Biochemist: The target is Death-on-curing protein: MDEPAIQGRPYVNPPLQAVLDLHGELLAEHGGAPGIRDPGALEASLARPYQLIAYGDERLTIFDLGAAVCASVCRNHPFVDGNKRAAFVALGLVLGLNGFELDAAEREAADIILAFAAGTLTEEALRDWVANHAFDIG

The starting binder is a nanobody: EVQLVESGGGLVQPGRSLTLSCAASGFTFSDYLAGWYRQAPGKQRELVAAIVNGLTSYADSVKGRFTISRDNAKNSIYLQMNSLRPEDTALYYCAAMSYQSDKDEYWGQGTQVTVSS

This is the structural model for those sequences.
């Protein structure tokens, strides 16, 4: 099986356990009911990058993958609570494991993800926001 | 007790205007995405307009005709609906949603808007 790759580099997907651990930390810090409502939905959301890489063209970027995972977590609601916060964590992990970091105020990121979850932003607009606020740390 | 109460709906002729109001109690709108959604018979509920922090967003079908606004002193949002069309006929809901908690999603009972000659 070929290693997944994006833009000529190996792609590193967030481990499921890392998302679970960070979600738990966010709940401990900011409140909310614990638990996974639908573990299959979480697994499916984290699998989105592999699906996109398998069918994607040369224009696919890390920002597309990060936005797609963020969007999937918002849509699929895998946790009992804190799904928007978990979506942000998953976005950050996709970027960080693949050499990028967001440079945006926390309030701005929260507003963008909330707007997406409410249906006022498209996934493409979310990806563009990510691309405009991410920087290469490598 | 958290409550969202819509008002201002009614029967109007095409081309006329209505203003919908939504007053919130039990929480403060300014920390939430606040918006108007509508559901016509046999259709899925759809976004009409929303406001979060200073950003407004509109469905393509209402751009240029509808305007959302917020009055923090009255803890209320409004939807000014101009140039109404028969396809705007729907039950209009006020909603508020928080970033932090999925359980902080509040909906009003809705106000009916009917556009008919």
């Amino acid at each position: 099986m070929d290693e997944p790759a994006i833009q000529g580099r190996p792609y590193v997907n967030p481990p499921l356990q890392a998302v679970l651990d960070l979600h738990g930390e966010l709940l401990a810090e900011h409140g909310g009911a614990p638990g996974i409502r639908d573990p299959g939905a979480l697994e499916a959301s984290l699998a989105r990058p592999y699906q996109l890489i398998a069918y994607g063209d040369e224009r696919l970027t890390i920002f597309d993958l990060g936005a797609a995972v963020c969007a999937s977590v918002c849509r699929n609601h895998p946790f009992v609570d804190g799904n928007k916060r978990a979506a942000f964590v998953a976005l950050g992990l996709v970027l960080g494991l693949n050499g990028f970091e967001l440079d945006a105020a926390e309030r701005e990121a929260a507003d963008i993800i909330l707007a997406f979850a409410a249906g006022t932003l498209t996934e493409e607009a979310l990806r563009d926001w990510v691309a405009n606020h991410a920087f290469d740390i490598g | 007790e958290v409550q969202l109460v819509e008002s201002g709906g009614g029967l109007v002729q095409p081309g006329r205007s209505l203003t919908l109001s939504c007053a919130a109690s039990g929480f403060t709108f300014s920390d939430y995405l606040a918006g108007w959604y509508r559901q016509a018979p046999g259709k899925q509920r759809e976004l009409v307009a929303a406001i979060v922090n200073g950003l407004t967003s509109y469905a393509d079908s209402v751009k240029g005709r509808f305007t959302i606004s917020r009055d923090n002193a009255k803890n209320s949002i409004y939807l000014q609906m101009n140039s109404l069309r028969p396809e705007d006929t729907a039950l209009y809901y006020c909603a508020a949603m928080s970033y932090q908690s999925d359980k902080d999603e509040y909906w009003g009972q809705g106000t009916q808007v009917t556009v008919s000659s």

Where do they meet?

Structural biologist: All structures and binding outcomes here are computed, not measured. Numbering runs sequentially along each chain, without an antibody scheme. The binder's CDR3 lies along target Asp81 to Arg85, while its CDR1, CDR2 and framework cover a target helix bearing Asp111, Leu114 and Ala118 and the following loop at Thr120.

Biochemist: With that as the reference, what does Y99W do?

Structural biologist: It is computed to be unfavorable. In CDR3, Tyr99 rests against target Lys84, Arg85, Ala110, Ile113 and Leu114. The larger tryptophan reaches target Phe88 but gives up Leu114, perhaps a poor exchange in this setting.

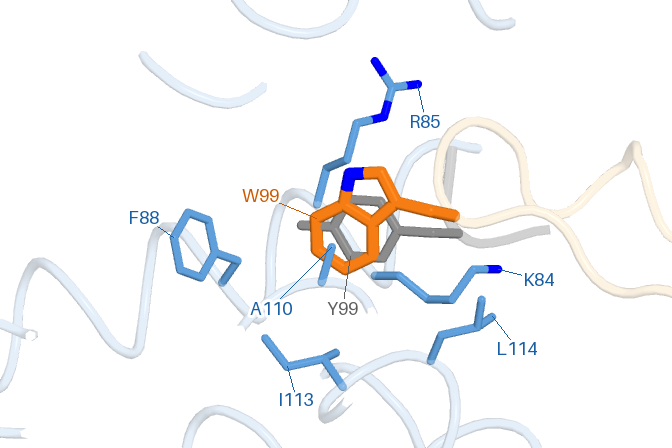
Y99W among target Lys84, Arg85, Phe88 and Leu114, with the old side chain gray, the new one orange and target residues blue. Dashes in these pictures mark polar contacts in a single prediction; a bond that most other predictions lack is treated as absent in the text.

Biochemist: How about L33I+A50L+Q100P+D102V?

Structural biologist: That mutant is computed to be strongly unfavorable, and it has no reliable placement on the target. Binder Asp102 normally hydrogen-bonds to target Asp81, Gly82 and Asn83 and forms a salt bridge with Lys84, while binder Gln100 bonds to target Arg85. Valine has no carboxylate and proline restricts the backbone, so either could disrupt this network.

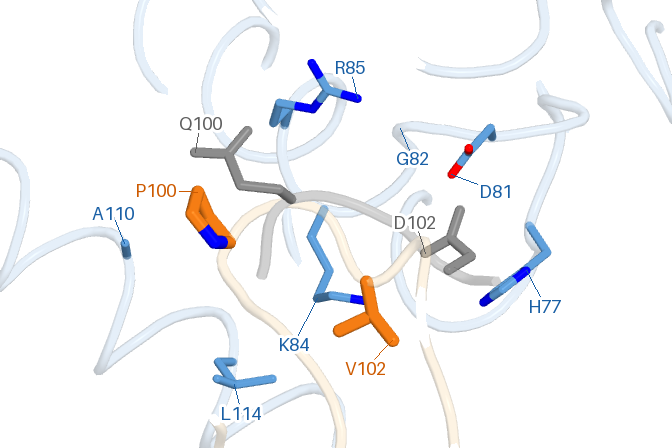
D102V and Q100P overlaid on the reference pose, near target Asp81, Lys84 and Arg85.

Biochemist: And S57G+Y99W+K103L?

Structural biologist: This one is computed to be favorable and becomes the reference. Trp99 now touches both Phe88 and Leu114 on the target. In CDR3, Leu103 packs against target Asp81, which the lysine only grazes, while Gly57 in CDR2 gives up serine's hydrogen bond to target Thr120. Since Y99W alone does not help, the gain seems to need at least one companion mutation.

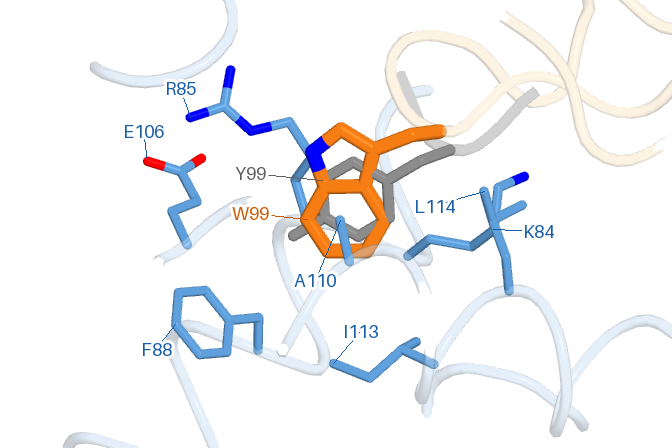
Y99W beside target Phe88, Ile113 and Leu114.

Biochemist: What happens with W99Y+D102Y+L103R?

Structural biologist: The computed effect is very unfavorable, with no dependable binding pose. Tyr99 is tolerated in the starting binder, so suspicion falls on the other two. Tyr102 removes the charge paired with target Lys84, and Arg103 replaces the leucine lying against target Asp81.

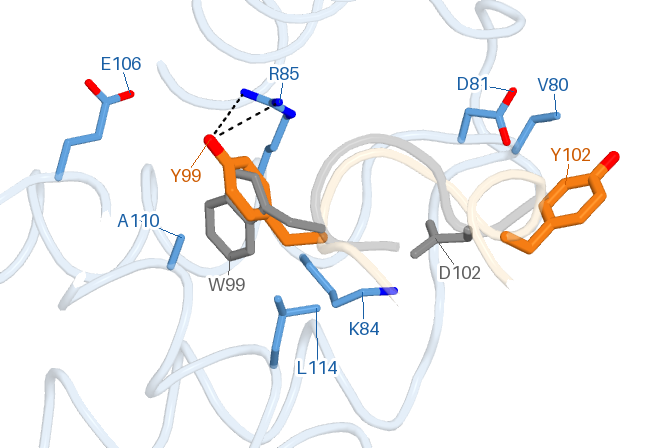
W99Y and D102Y with target Asp81, Lys84, Arg85 and Leu114.

Biochemist: What about S30W+L33I+M97V+S101H?

Structural biologist: It is computed to be strongly unfavorable, and its new contacts are uncertain. In the reference, binder Leu33 and Met97 both cover target Leu114 and Ala118, and binder Ser101 hydrogen-bonds to target Asp81. Beta-branched side chains may fit that helix poorly, though the bulkier residues at 30 and 101 could also contribute.

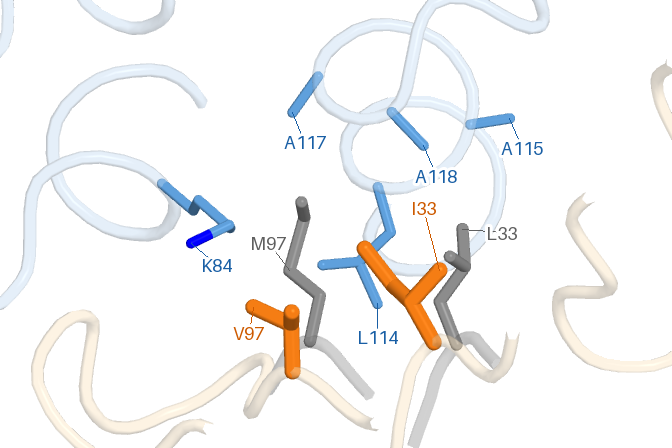
L33I and M97V near target Leu114, Ala117 and Ala118.

Biochemist: How does A34G+T56I+M97L+Q100Y fare?

Structural biologist: It is computed to be favorable, and all four mutations enter the reference. Gln100 by now only brushes the target, whereas Tyr100 lays its ring against target His30 and Arg85 and makes a backbone hydrogen bond to that arginine. Leu97 keeps contact with target Ala118, and binder Leu55 gains target Asp111 and Ile112, although binder positions 97 and 99 both lose target Leu114. Positions 34 and 56 make no lasting contact. The tyrosine is a plausible contributor, but it is not isolated.

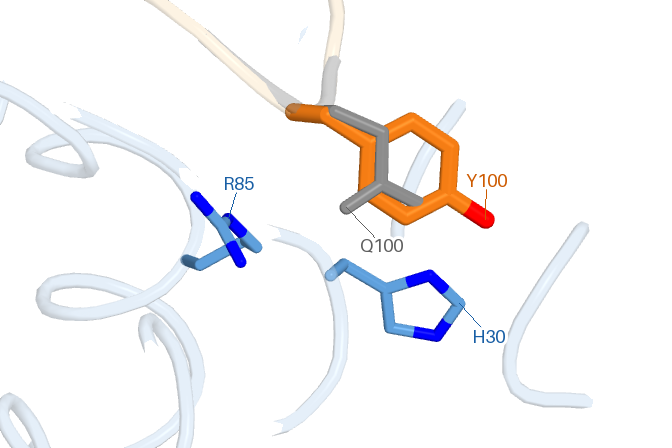
Q100Y with target His30 and Arg85.

Biochemist: And L33K+Y100H+S101D+D102S?

Structural biologist: That combination is computed to be highly unfavorable, leaving the pose unresolved. Lys33 would bring charge to the nonpolar patch at target Leu114 and Ala118. Asp101 would face the like charge of target Asp81, and Ser102 cannot form a salt bridge with target Lys84.

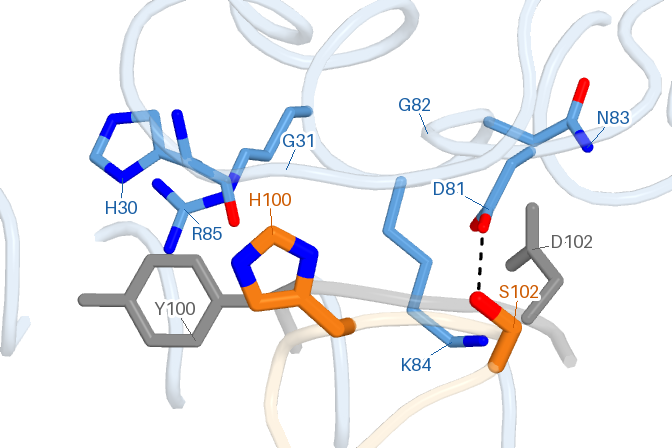
D102S and Y100H near target His30, Asn83, Lys84 and Arg85.

Biochemist: What does W99Y+Y100H+S101A+D102L give?

Structural biologist: A computed result that is strongly unfavorable, with no trustworthy placement. Both CDR3 rings shrink, and Ala101 and Leu102 lack the side-chain oxygens that bond to the target between Asp81 and Lys84. Leucine resembles aspartate in shape but probably cannot satisfy that polar site.

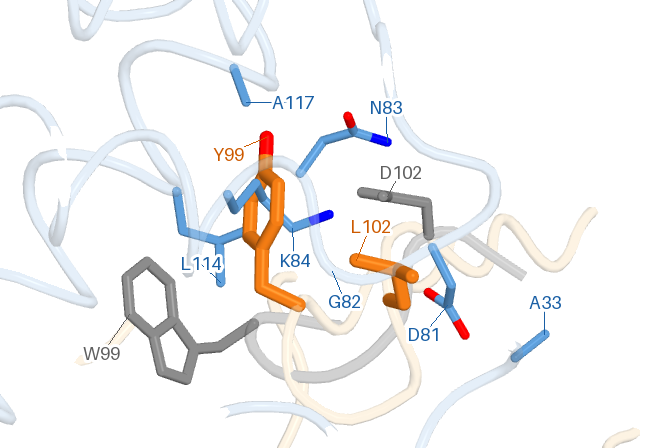
W99Y and D102L overlaid on the reference pose, near target Asp81, Asn83, Lys84 and Leu114.

Biochemist: How about L55Q+Y100I+D102T?

Structural biologist: It too is computed to be very unfavorable, and its contacts cannot be assigned. It removes the CDR2 leucine lying on target Asp111 and Ile112, the ring against target His30 and Arg85, and the charge facing target Lys84. Any of those losses might matter.

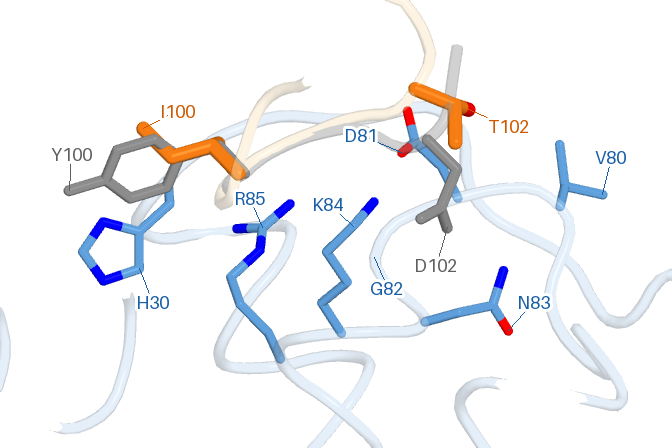
D102T and Y100I beside target His30, Asp81, Lys84 and Arg85.

Biochemist: What about S30E+G57S+L97M?

Structural biologist: This mutant is computed to be unfavorable. Ser57 recovers its hydrogen bond to the backbone of target Thr120, which binder Ala50 also touches, but binder Leu47 loses target Gly119. Met97 keeps target Ala118, and Glu30 in CDR1 finds no steady partner. These contacts do not clearly explain the result.

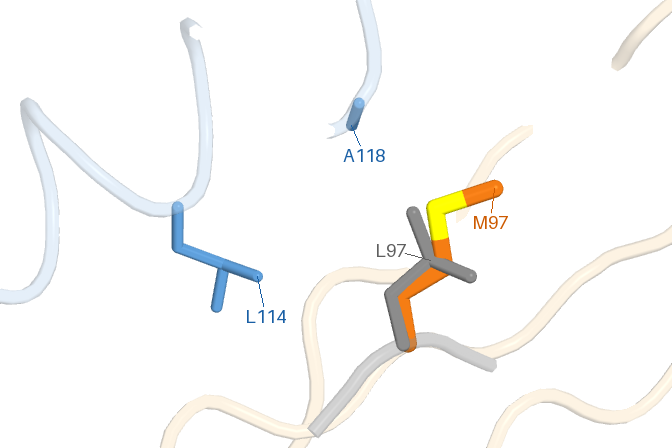
L97M with target Leu114 and Ala118.

Biochemist: And N53K+W99D+D102R?

Structural biologist: Together they are computed to be strongly unfavorable, and no clear pose emerges. Asn53 in CDR2 normally hydrogen-bonds to target Asp111. Asp99 would put a small charged group where tryptophan meets target Phe88 and Ile113, and Arg102 would likely repel target Lys84.

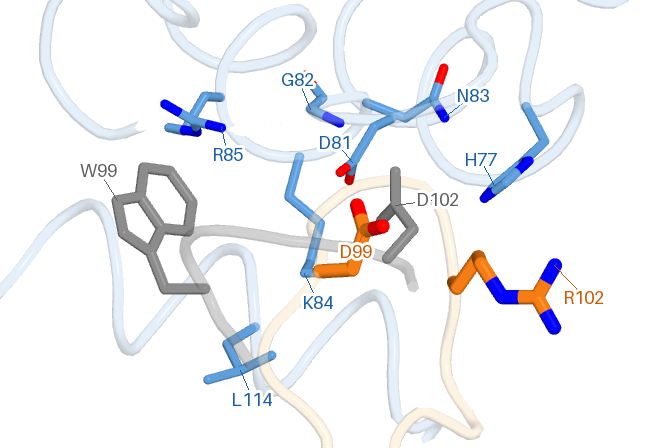
D102R and W99D overlaid on the reference pose, near target His77, Lys84, Arg85 and Leu114.

Biochemist: What happens with G34A+Y100Q+L103Y?

Structural biologist: The mutant is computed to be highly unfavorable. Gln100 retains the backbone bond to target Arg85 but loses the ring's packing there and on target His30. Tyr103 adds contact with target Val80, including a hydrogen bond, while binder Asp102 stops packing against target Asn83. Ala34 stays off the interface. This fits a useful role for Tyr100 without proving it.

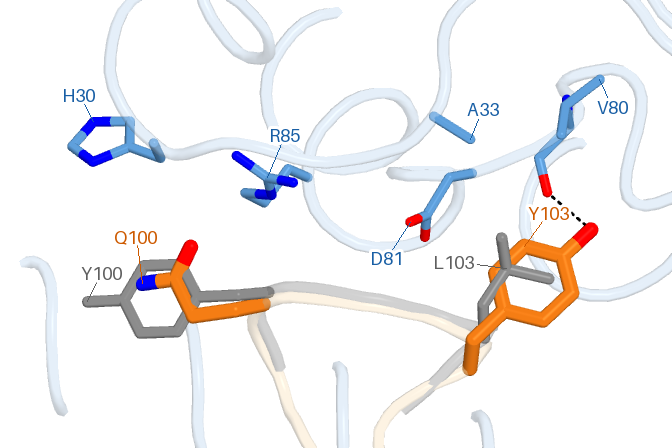
Y100Q and L103Y near target His30, Val80, Asp81 and Arg85.

Biochemist: What does Y32R do?

Structural biologist: It is computed to be favorable and joins the reference. Neither side chain at this CDR1 position holds a contact with the target. However, neighboring binder Asp31 gains packing and a salt bridge with target Arg107, and binder Trp99 regains target Leu114. The effect seems indirect, perhaps through the way the loops sit.

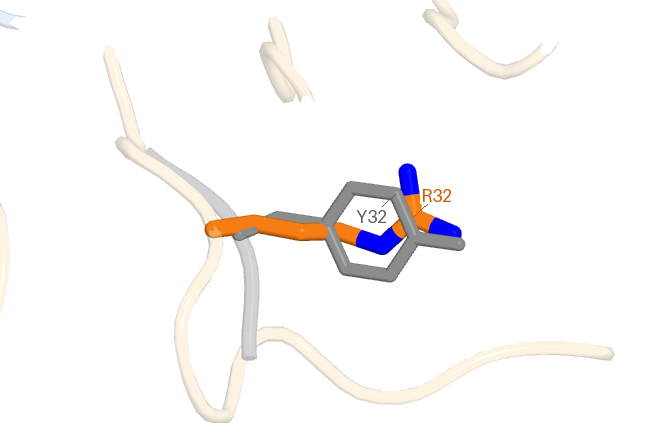
Y32R, with no target residue near enough to draw.

Biochemist: And L33V?

Structural biologist: That single mutation is computed to be strongly unfavorable. Leu33 in CDR1 spans target Leu114 and Ala118, but the shorter valine reaches only Leu114. Binder Asp31 also loses its packing and salt bridge with target Arg107, suggesting that leucine's shape helps position the whole loop.

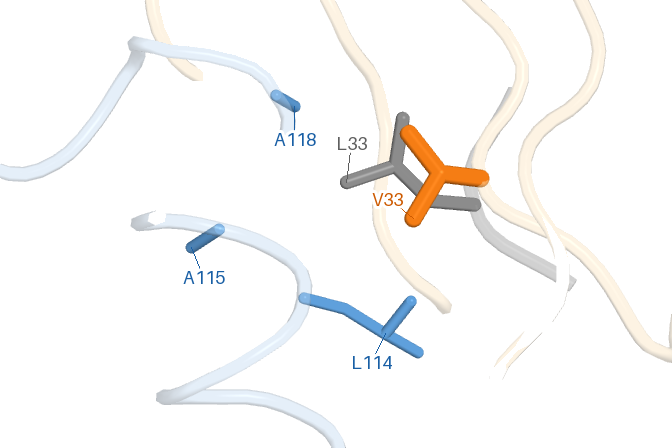
L33V beside target Leu114, Ala115 and Ala118.

Biochemist: How does G54D+G57S+L97M+L103K fare?

Structural biologist: Its computed effect is very unfavorable. Lys103 only skims target Asp81, where leucine packs. Ser57 touches target Thr120, Met97 keeps target Ala118, and Asp54 in CDR2 has no steady partner. Elsewhere, binder Asp31 loses its salt bridge, and binder Leu47 and Leu55 lose target Gly119 and Asp111, respectively. No single mutation can be blamed for these scattered losses.

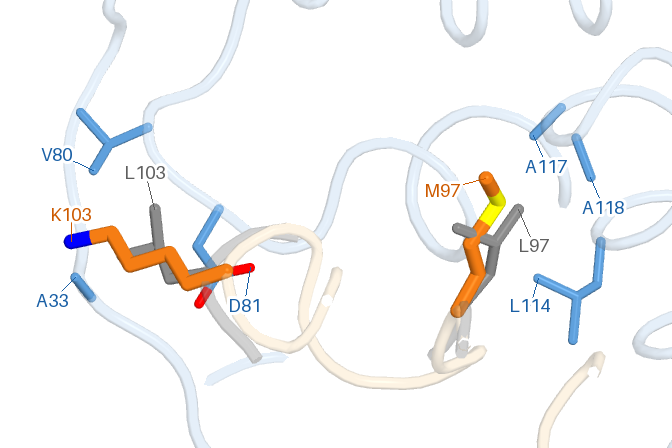
L103K and L97M with target Val80, Asp81, Leu114 and Ala118.

Biochemist: What about D31P?

Structural biologist: It is computed to be unfavorable. Binder Asp31 holds target Arg107 through packing, a salt bridge and a backbone hydrogen bond. Proline, uncharged and conformationally restricted, only grazes target Arg107 and Leu114, which supports a contribution from the aspartate's pairing.

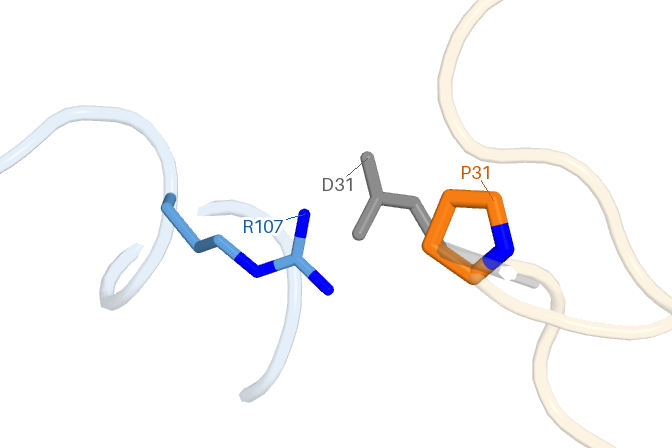
D31P beside target Arg107.

Biochemist: Which design comes out best overall?

Structural biologist: The one carrying Y32R+A34G+T56I+S57G+M97L+Y99W+Q100Y+K103L. It is computed to be far more favorable than the start, and its interface is predicted with confidence.

Its sequence is: EVQLVESGGGLVQPGRSLTLSCAASGFTFSDRLGGWYRQAPGKQRELVAAIVNGLIGYADSVKGRFTISRDNAKNSIYLQMNSLRPEDTALYYCAALSWYSDLDEYWGQGTQVTVSS

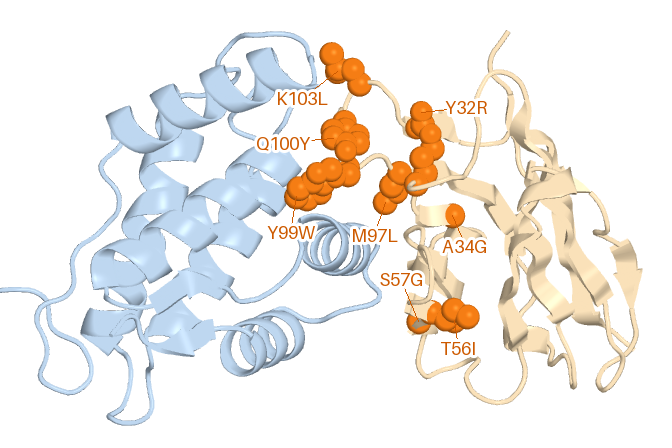
The final complex, with the target pale blue, the binder pale orange and side chains that differ from the start as orange spheres.

Biochemist: So what does this target want from a binder?

Structural biologist: The predictions favor a CDR3 that combines a polar anchor with aromatic packing. Binder Asp102 bonds to target His77 and the stretch from Asp81 to Lys84, supported by binder Ser98, Ser101 and Glu105. Every mutant replacing that aspartate loses a reliable pose, though each carries other mutations too. Beside it, the favored rings are Tyr100 against target His30 and Arg85, and Trp99 against target Phe88 and Leu114, with tryptophan favored only in combination.

Along the target helix, they favor leucine at binder position 33, an acidic residue at 31 facing target Arg107, and arginine at 32 as an apparent indirect support. Binder Asn53 and Leu55 cover target Asp111, while framework Tyr37 and Leu47 meet the target from Ala118 to Thr120. Binder Gly57, Leu97 and Leu103 belong to favorable combinations, but their separate worth is unknown.

The predictions argue against shortening binder Leu33, putting proline at 31, or making combinations that remove the carboxylate at 102 or the tyrosine at 100. An added hydrogen bond, whether to target Val80 or Thr120, does not ensure better predicted binding when packing is lost elsewhere.